User: The target is a WYL domain-containing protein from Actinomycetes.

Target sequence: MPYAHDVSVLLHTSLAQAQRRIPPTVGTLTEVATGVRLTARAEHLDGAAQMLAGLGWPFTVERPAELRAEVRALATRLLAHADAGE

Starting minibinder sequence: MEGYSKEQKKEIVLLAVEEMIKNDPRFKEFYEKLKKILLKISDIDDDALDEIIKIITEEDSKEFKAQLGGSFEPNHKGFKKYLEKIAEEKFKKQ

A model of the two together, with the target as the first chain:
């Protein structure tokens, strides 16, 4: 895709913790009742999924559906990699 | 940001840089260098502010990709709003 993607993800952590990993120069963090909403423009959704997985907090993908699909795809690959070894 | 003097704009950017140093040690070396440069200038006009926003957001997007693997566009508008929030906290509530 030649275009960046608008993403919205609910991070289930505190604003202080999210601010230590995601600077305002990259994404916007908004405190909401159930966590911290990250909004950003991602150039590649597979990379966004990898970044989210590396944060270590539970998260919920709000949009786009393609990002949710990339998270699911990443989880599937990681499980296969773990199972491929002994 | 149009409601703030050139001297206030400098102070706002310095406060933002200090907050980012506190919150994100991954970028500390870049922000410390930027802080040293900013301390040598007397004020920041609107054109300089726009360039500073571009520089910071572009460098952070590159470093974020290098360190965390995310490929995100520089958050120009979001960072400008972040500066406005700092300005409101510094000059409106105090």
């Amino acid at each position: 895709m030649p275009y960046a993607h608008d993403v919205s993800v609910l991070l289930h952590t505190s604003l202080a913790q999210a601010q230590r990993r995601i600077p305002p120069t990259v994404g916007t963090l908004t405190e909401v009742a159930t966590g911290v909403r990250l909004t950003a423009r991602a150039e590649h959704l597979d990379g966004a999924a990898q970044m989210l997985a590396g944060l270590g907090w539970p998260f919920t993908v709000e949009r786009p559906a393609e990002l949710r699909a990339e998270v699911r795809a990443l989880a599937t690959r990681l499980l296969a990699h773990a199972d491929a070894g002994e | 940001m149009e409601g703030y003097s050139k001297e206030q704009k400098k102070e706002i950017v310095l406060l933002a840089v200090e907050e980012m140093i506190k919150n994100d040690p991954r970028f500390k070396e870049f922000y410390e260098k930027l802080k040293k440069i900013l301390l040598k200038i007397s004020d920041i006009d609107d054109d300089a502010l726009d360039e500073i926003i571009k520089i910071i957001t572009e460098e952070d997007s590159k470093e974020f990709k290098a360190q965390l693997g995310g490929s995100f566009e520089p958050n120009h508008k979001g960072f400008k709003k972040y500066l406005e929030k700092i300005a409101e906290e510094k000059f409106k509530k105090q």

All structures and outcomes here are computed predictions, plausible but not verified by measurement.

How does the mutant with T57H, S71Y and N75T look for binding?

Reply: Poor; predicted binding deteriorates sharply, so the starting design remains the running best. Binder N75 originally lies along target T25, V26 and G27 and hydrogen-bonds to T28 and the backbone of P24 and T25. Binder T57 rests on target T25, while binder S71 hydrogen-bonds to target E43. The mutant has no reliable bound position. A short, branched threonine may fail to reproduce asparagine's network, though any of these mutations could be responsible.

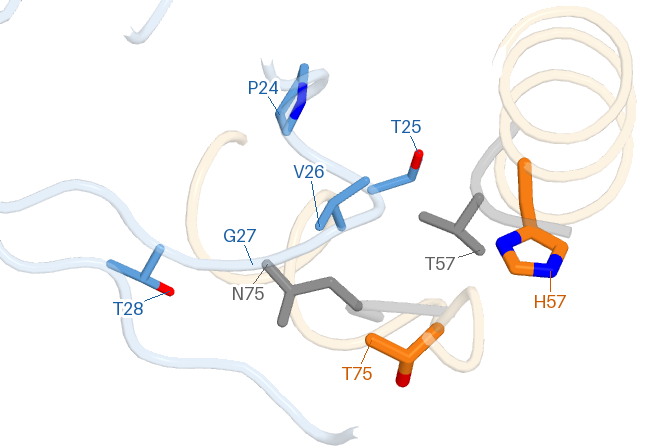
N75T and T57H near target P24 to T28, with old side chains gray, new ones orange and target residues blue. Only one of the repeated predictions is pictured each time, with dashes for its possible hydrogen bonds; the text goes by what most predictions agree on, which may be fewer bonds.

User: Explain what I56K, F64Y and F72M do to binding.

Reply: They greatly impair predicted binding and are dropped. Binder F72 covers a hydrophobic target patch of V26, A40, A42, A48 and M51, of which methionine retains A40 and M51. Binder Y64 keeps phenylalanine's contacts with target P23, V26 and M51, and binder position 56 still only grazes target T25. Elsewhere, binder K65 gains a salt bridge to target E43, but binder F27 leaves target P23. The cost may lie in this wider rearrangement.

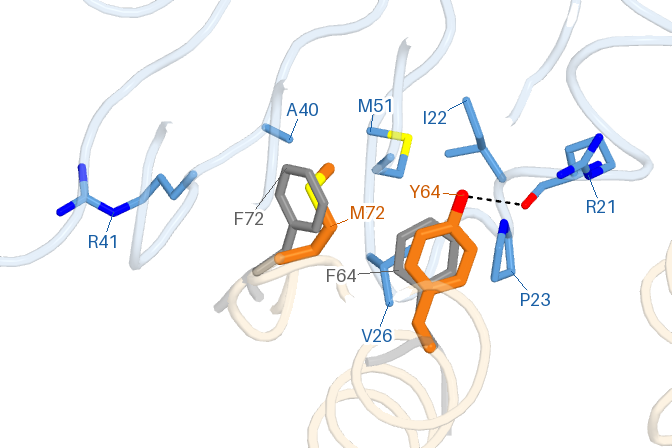
F72M and F64Y beside target P23, V26, A40 and M51.

User: Predict the outcome of M20K, N23L and F64L on complex formation.

Reply: Complex formation is predicted to be strongly disfavoured, and the running best stands. Binder M20 originally sits against target P24, binder N23 brushes target R20, and binder F64 covers target P23, V26 and M51. No dependable complex emerges for the mutant. Adding charge and removing an aromatic ring plausibly suit these nonpolar surfaces poorly.

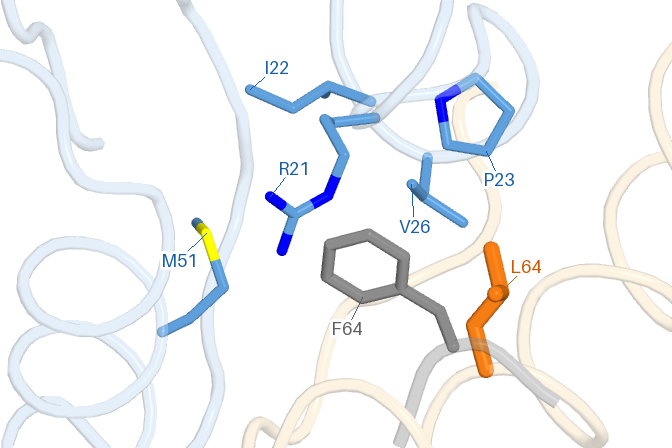
F64L with target I22, P23, V26 and M51.

User: How do R26L, F72L and N75F look for binding?

Reply: Poor; modelled binding is far weaker, and none is kept. Leucine cannot make the side-chain hydrogen bonds available to binder R26, which bonds to the backbone of target R21. Phenylalanine likewise lacks the amide that binder N75 offers target P24 and T28, and F72L reshapes the contact with the hydrophobic patch. The mutant's placement is uncertain, so its new contacts are unknown.

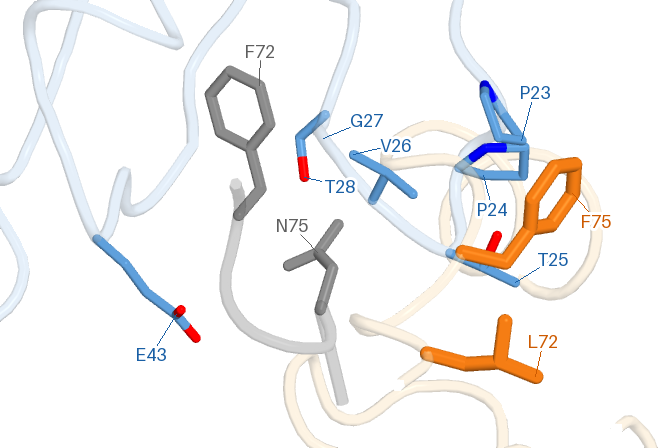
F72L and N75F laid onto the earlier pose, near target P23 to T28 and E43.

User: Explain what P74H, N75L and G78N do to binding.

Reply: They severely impair expected binding, leaving the running best unchanged. Binder P74 only skims target T25, as binder G78 does target P24 and T28. Leucine is close to binder N75 in size but has no side-chain hydrogen bonding. That is a likely cost, although without a credible bound structure, altered backbone shape from replacing proline and glycine is also possible.

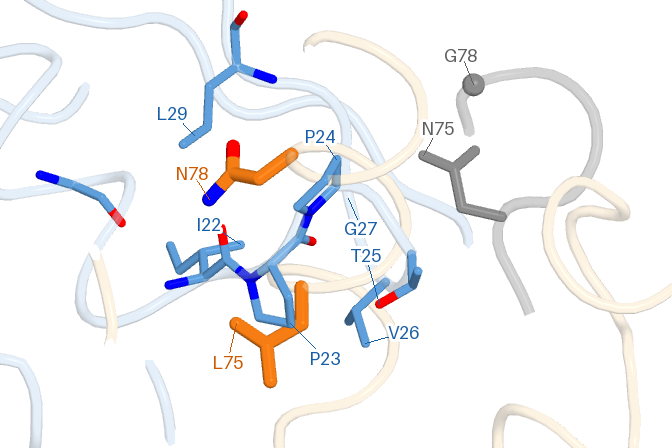
N75L and G78N overlaid on the earlier pose, beside target P23 to G27.

User: Predict the outcome of S71K and G78L on complex formation.

Reply: It is predicted to be heavily disfavoured, so neither carries forward. Binder S71 pairs its backbone with that of target E43 and also hydrogen-bonds to that residue separately. Lysine might seem a good partner for glutamate, yet the mutant finds no convincing fit. It may disturb the loop, or leucine may crowd the space between binder G78 and target P24 and T28.

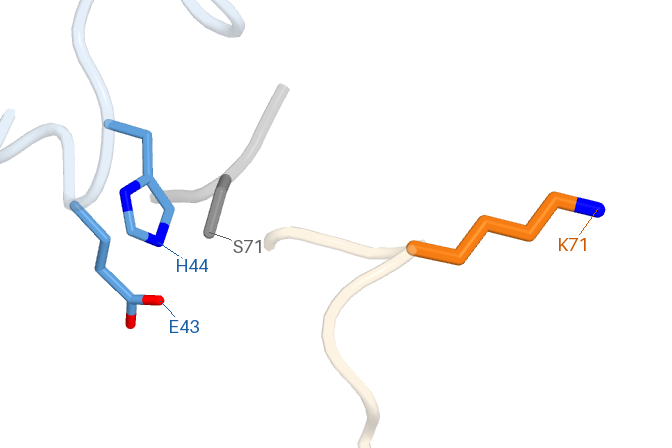
S71K laid onto the earlier pose, next to target E43 and H44.

User: How do R26D, F64T and S71N look for binding?

Reply: Poor; predicted binding falls steeply, and the mutant is set aside. Binder T64 reaches target V26 but gives up P23 and M51, and binder F27 also loses target P23. Binder D26 lacks arginine's contact with target R21. Binder N71 keeps the backbone pairing with target E43 and adds contact with H44. Thinner hydrophobic packing is a reasonable explanation, though it is not isolated.

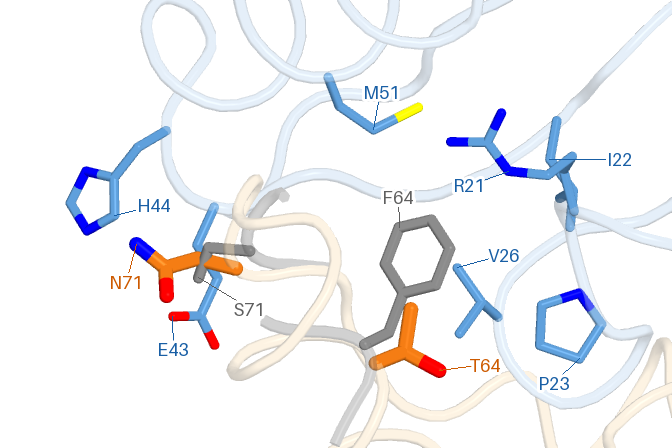
S71N and F64T with target P23, V26, E43, H44 and M51.

User: Explain what M20I, F64L and P74K do to binding.

Reply: They greatly impair computed binding, so the starting design is still the running best. No trustworthy pose shows the new contacts. Isoleucine and leucine preserve hydrophobic character, but their branched shapes may fit target P24 and the P23, V26 and M51 surface less well. P74K could also loosen the binder loop near target T25.

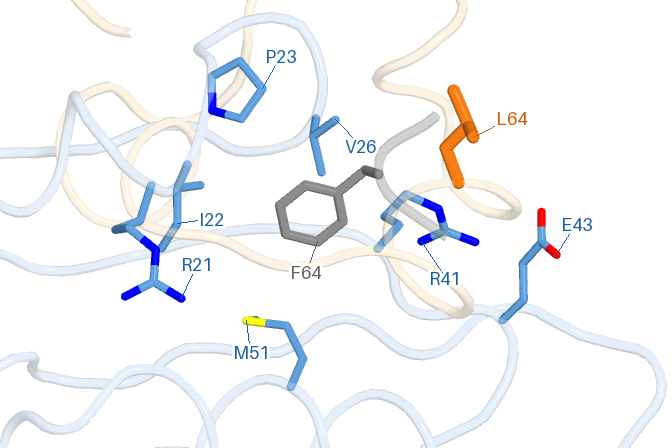
F64L superimposed on the earlier pose, near target P23, V26 and M51.

User: Predict the outcome of Y4F, R26N and D60S on complex formation.

Reply: Complex formation is predicted to be favoured, and this mutant becomes the running best. Binder S60 keeps aspartate's hydrogen bond and packing with target T25, without the charge. R26N gives up contact with target R21 but also ends a close approach of positive charges. Binder position 4 has no steady target contact either way. Binder Y31 gains a hydrogen bond to target T25, and binder L68 now meets target R21. Less charge at the interface may help, but no single mutation can take the credit.

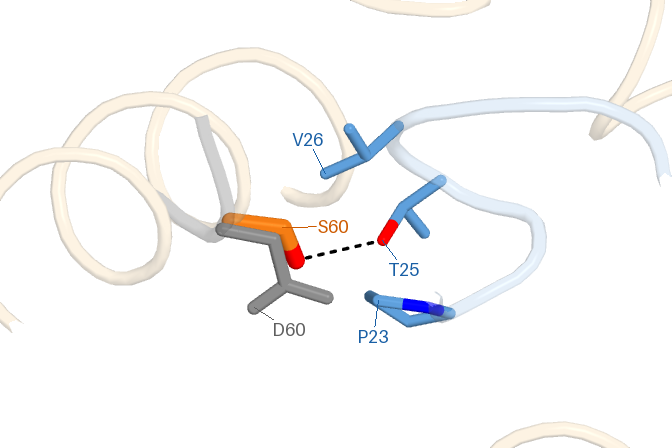
D60S beside target P23, T25 and V26.

User: How do D24S, F72L and E84K look on that background?

Reply: Poor; predicted binding deteriorates badly, and all are discarded. In the running best, binder D24 lightly touches target R20 and P23, binder F72 covers the hydrophobic patch, and binder E84 has no lasting target contact. The mutant cannot be placed reliably. Removing a negative charge near target R20 or fitting leucine against the patch could each be costly.

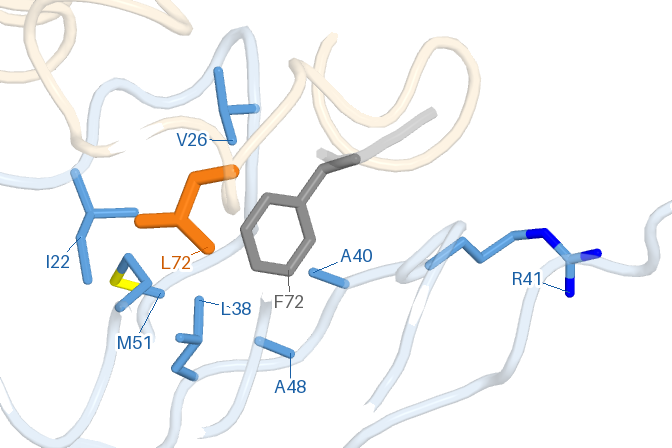
F72L laid onto the earlier pose, among target V26, A40, A48 and M51.

User: Explain what M20A and E73D do to binding.

Reply: They strongly impair modelled binding, and the running best holds. Binder E73 forms a salt bridge and backbone pairing with target R41 and touches A4, while binder M20 lies over target P24 and T25. Both replacements are shorter and may fall short of those partners, though no well-defined complex confirms it.

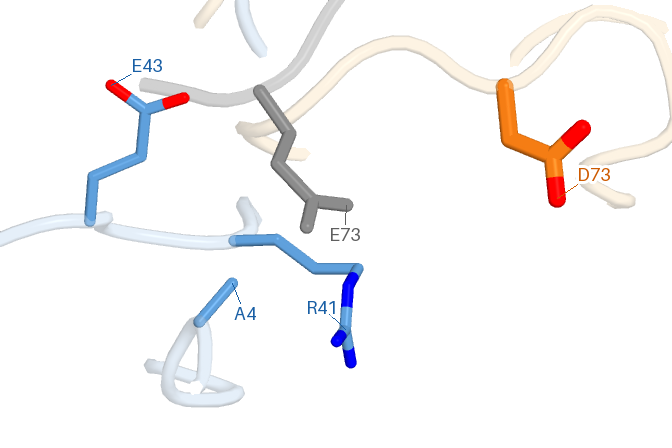
E73D overlaid on the earlier pose, with target A4, R41 and E43.

User: Predict the outcome of D24S and P25S on complex formation.

Reply: It is predicted to be strongly disfavoured, so neither is retained. Binder D24 and P25 only graze the target around R20, and the mutant has no settled binding position. Such light contacts do not explain so large an effect. These residues may instead shape the loop between the binder's first and second helices.

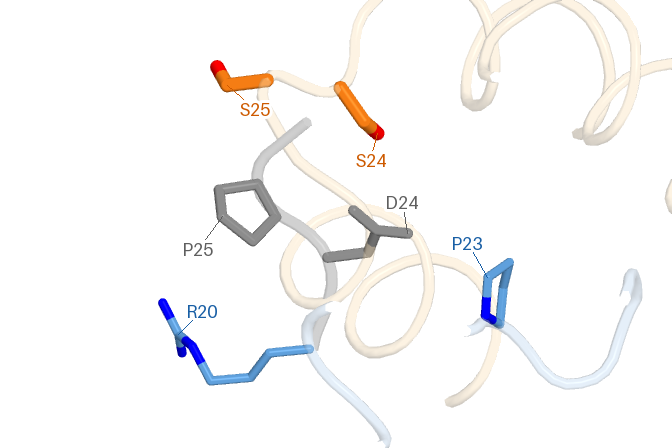
D24S and P25S laid onto the earlier pose, near target R20 and P23.

User: How do E18D, Y31F and F72P look for binding?

Reply: Promising: predicted binding improves, and all join the running best. Binder F31 trades tyrosine's hydrogen bond to target T25 for packing against P23. Binder P72 keeps only target V26 from phenylalanine's broad patch, and binder position 18 still has no steady target contact. Binder D24 settles against target R20, and binder S71 rearranges its hydrogen bonding with target E43. Proline may stiffen the loop in a useful shape, or the other mutations may outweigh its lost packing.

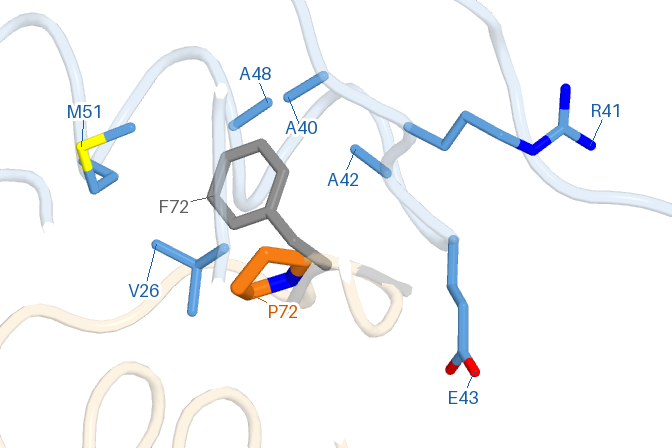
F72P with target V26, A40, A42, A48 and M51.

User: Explain what L34I and L68N do to binding.

Reply: They enhance predicted binding, and both carry forward. Binder L68 leans on target R21, whereas asparagine only brushes R21 and M51. Binder position 34 makes no steady target contact before or after. The contacts do not account for the gain, though a polar residue may suit this edge, or isoleucine may adjust the binder's own packing.

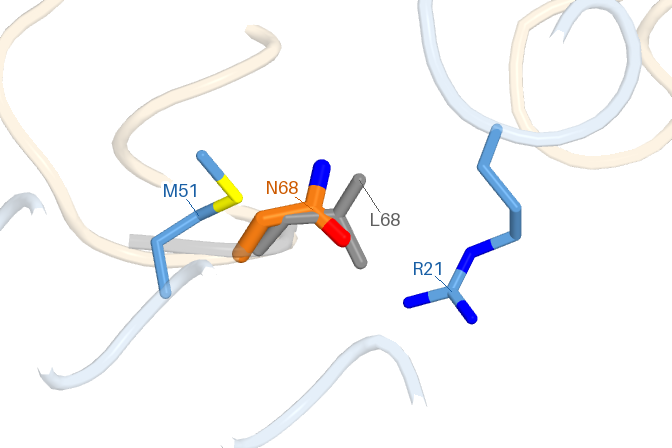
L68N beside target R21 and M51.

User: Predict the outcome of I56F, S60T and N75D on complex formation.

Reply: It is predicted to be greatly disfavoured, and the running best stays. Binder D75 retains hydrogen bonds to target T25 and T28 but loses the one to the P24 backbone, along with packing on T25 and G27. This fits aspartate's inability to donate a side-chain hydrogen bond to a carbonyl. Binder T60 still bonds to target T25 but no longer packs against it, and binder position 56 remains marginal. Binder M20, D24 and F27 also lose contacts, which gains around the hydrophobic patch apparently fail to offset.

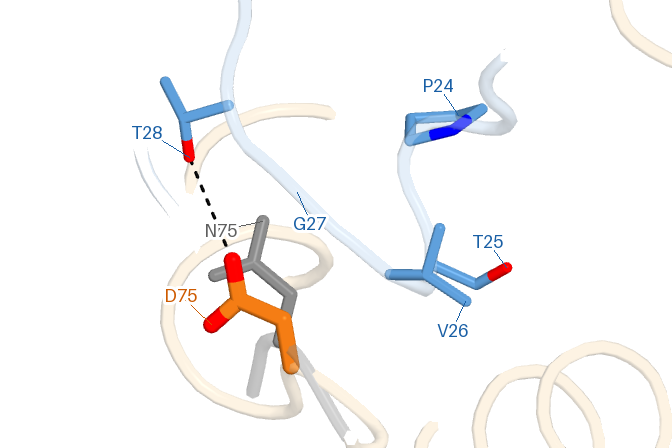
N75D along target P24 to T28.

User: How do S60T, G70K and F79E look for binding?

Reply: Poor; expected binding deteriorates sharply, and none is adopted. Binder F79 covers target P24 and T25, where glutamate would put charge against a nonpolar ring. Binder G70 sits just beside target G47, A48 and M51, perhaps leaving little room for lysine, and S60T adds a methyl group near target T25. With no reliable pose, these causes remain inferences.

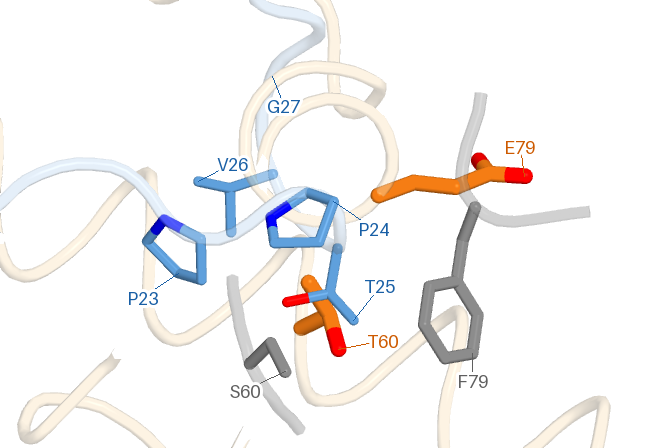
S60T and F79E laid onto the earlier pose, near target P23 to G27.

User: Which design is best overall?

Reply: It carries Y4F, E18D, R26N, Y31F, L34I, D60S, L68N and F72P. It is predicted to bind far better than the start, with a confidently modelled interface.

Final sequence: MEGFSKEQKKEIVLLAVDEMIKNDPNFKEFFEKIKKILLKISDIDDDALDEIIKIITEESSKEFKAQNGGSPEPNHKGFKKYLEKIAEEKFKKQ

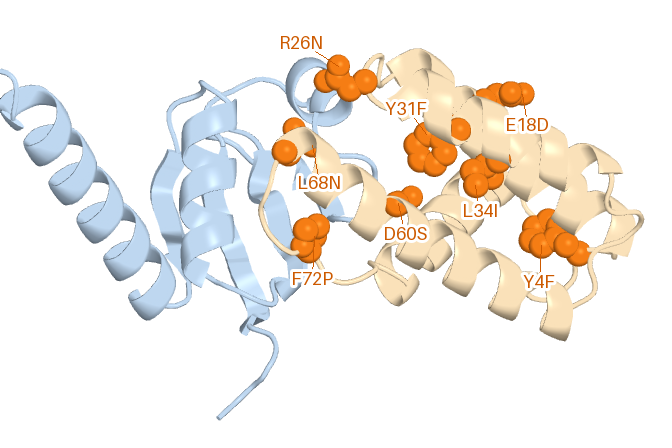
The whole final complex, with the target pale blue, the binder pale orange and side chains that differ from the start as orange spheres.

User: What does this target want from a binder?

Reply: The predictions favour a mostly hydrophobic cradle around target P23 to V26, built from binder M20 and the aromatic F27, F31, F64, F79 and Y82, with F64 also reaching target M51. Within it, they favour small hydroxyl side chains at binder T57 and S60 against target T25, and a neutral amide at binder N75 bonding to target T28 and the nearby backbone.

Alongside, binder S71 and E73 pair their backbones with target strand residues E43 and R41, and the long acidic side chain of binder E73 supplies a salt bridge. Binder D24 and P25 meet target R20. The favoured design also has proline at binder position 72, so an aromatic ring is not essential there, and neutral asparagines at binder positions 26 and 68.

The predictions argue against replacing binder M20, D24, F64, S71 or N75, shortening E73, charging F79, enlarging G70 or G78, removing P25 or P74, or using threonine at 60 or leucine or methionine at 72. Because every mutant combines mutations, each of these preferences is an inference, best supported at binder F64 and N75, where varied replacements all accompany large predicted losses.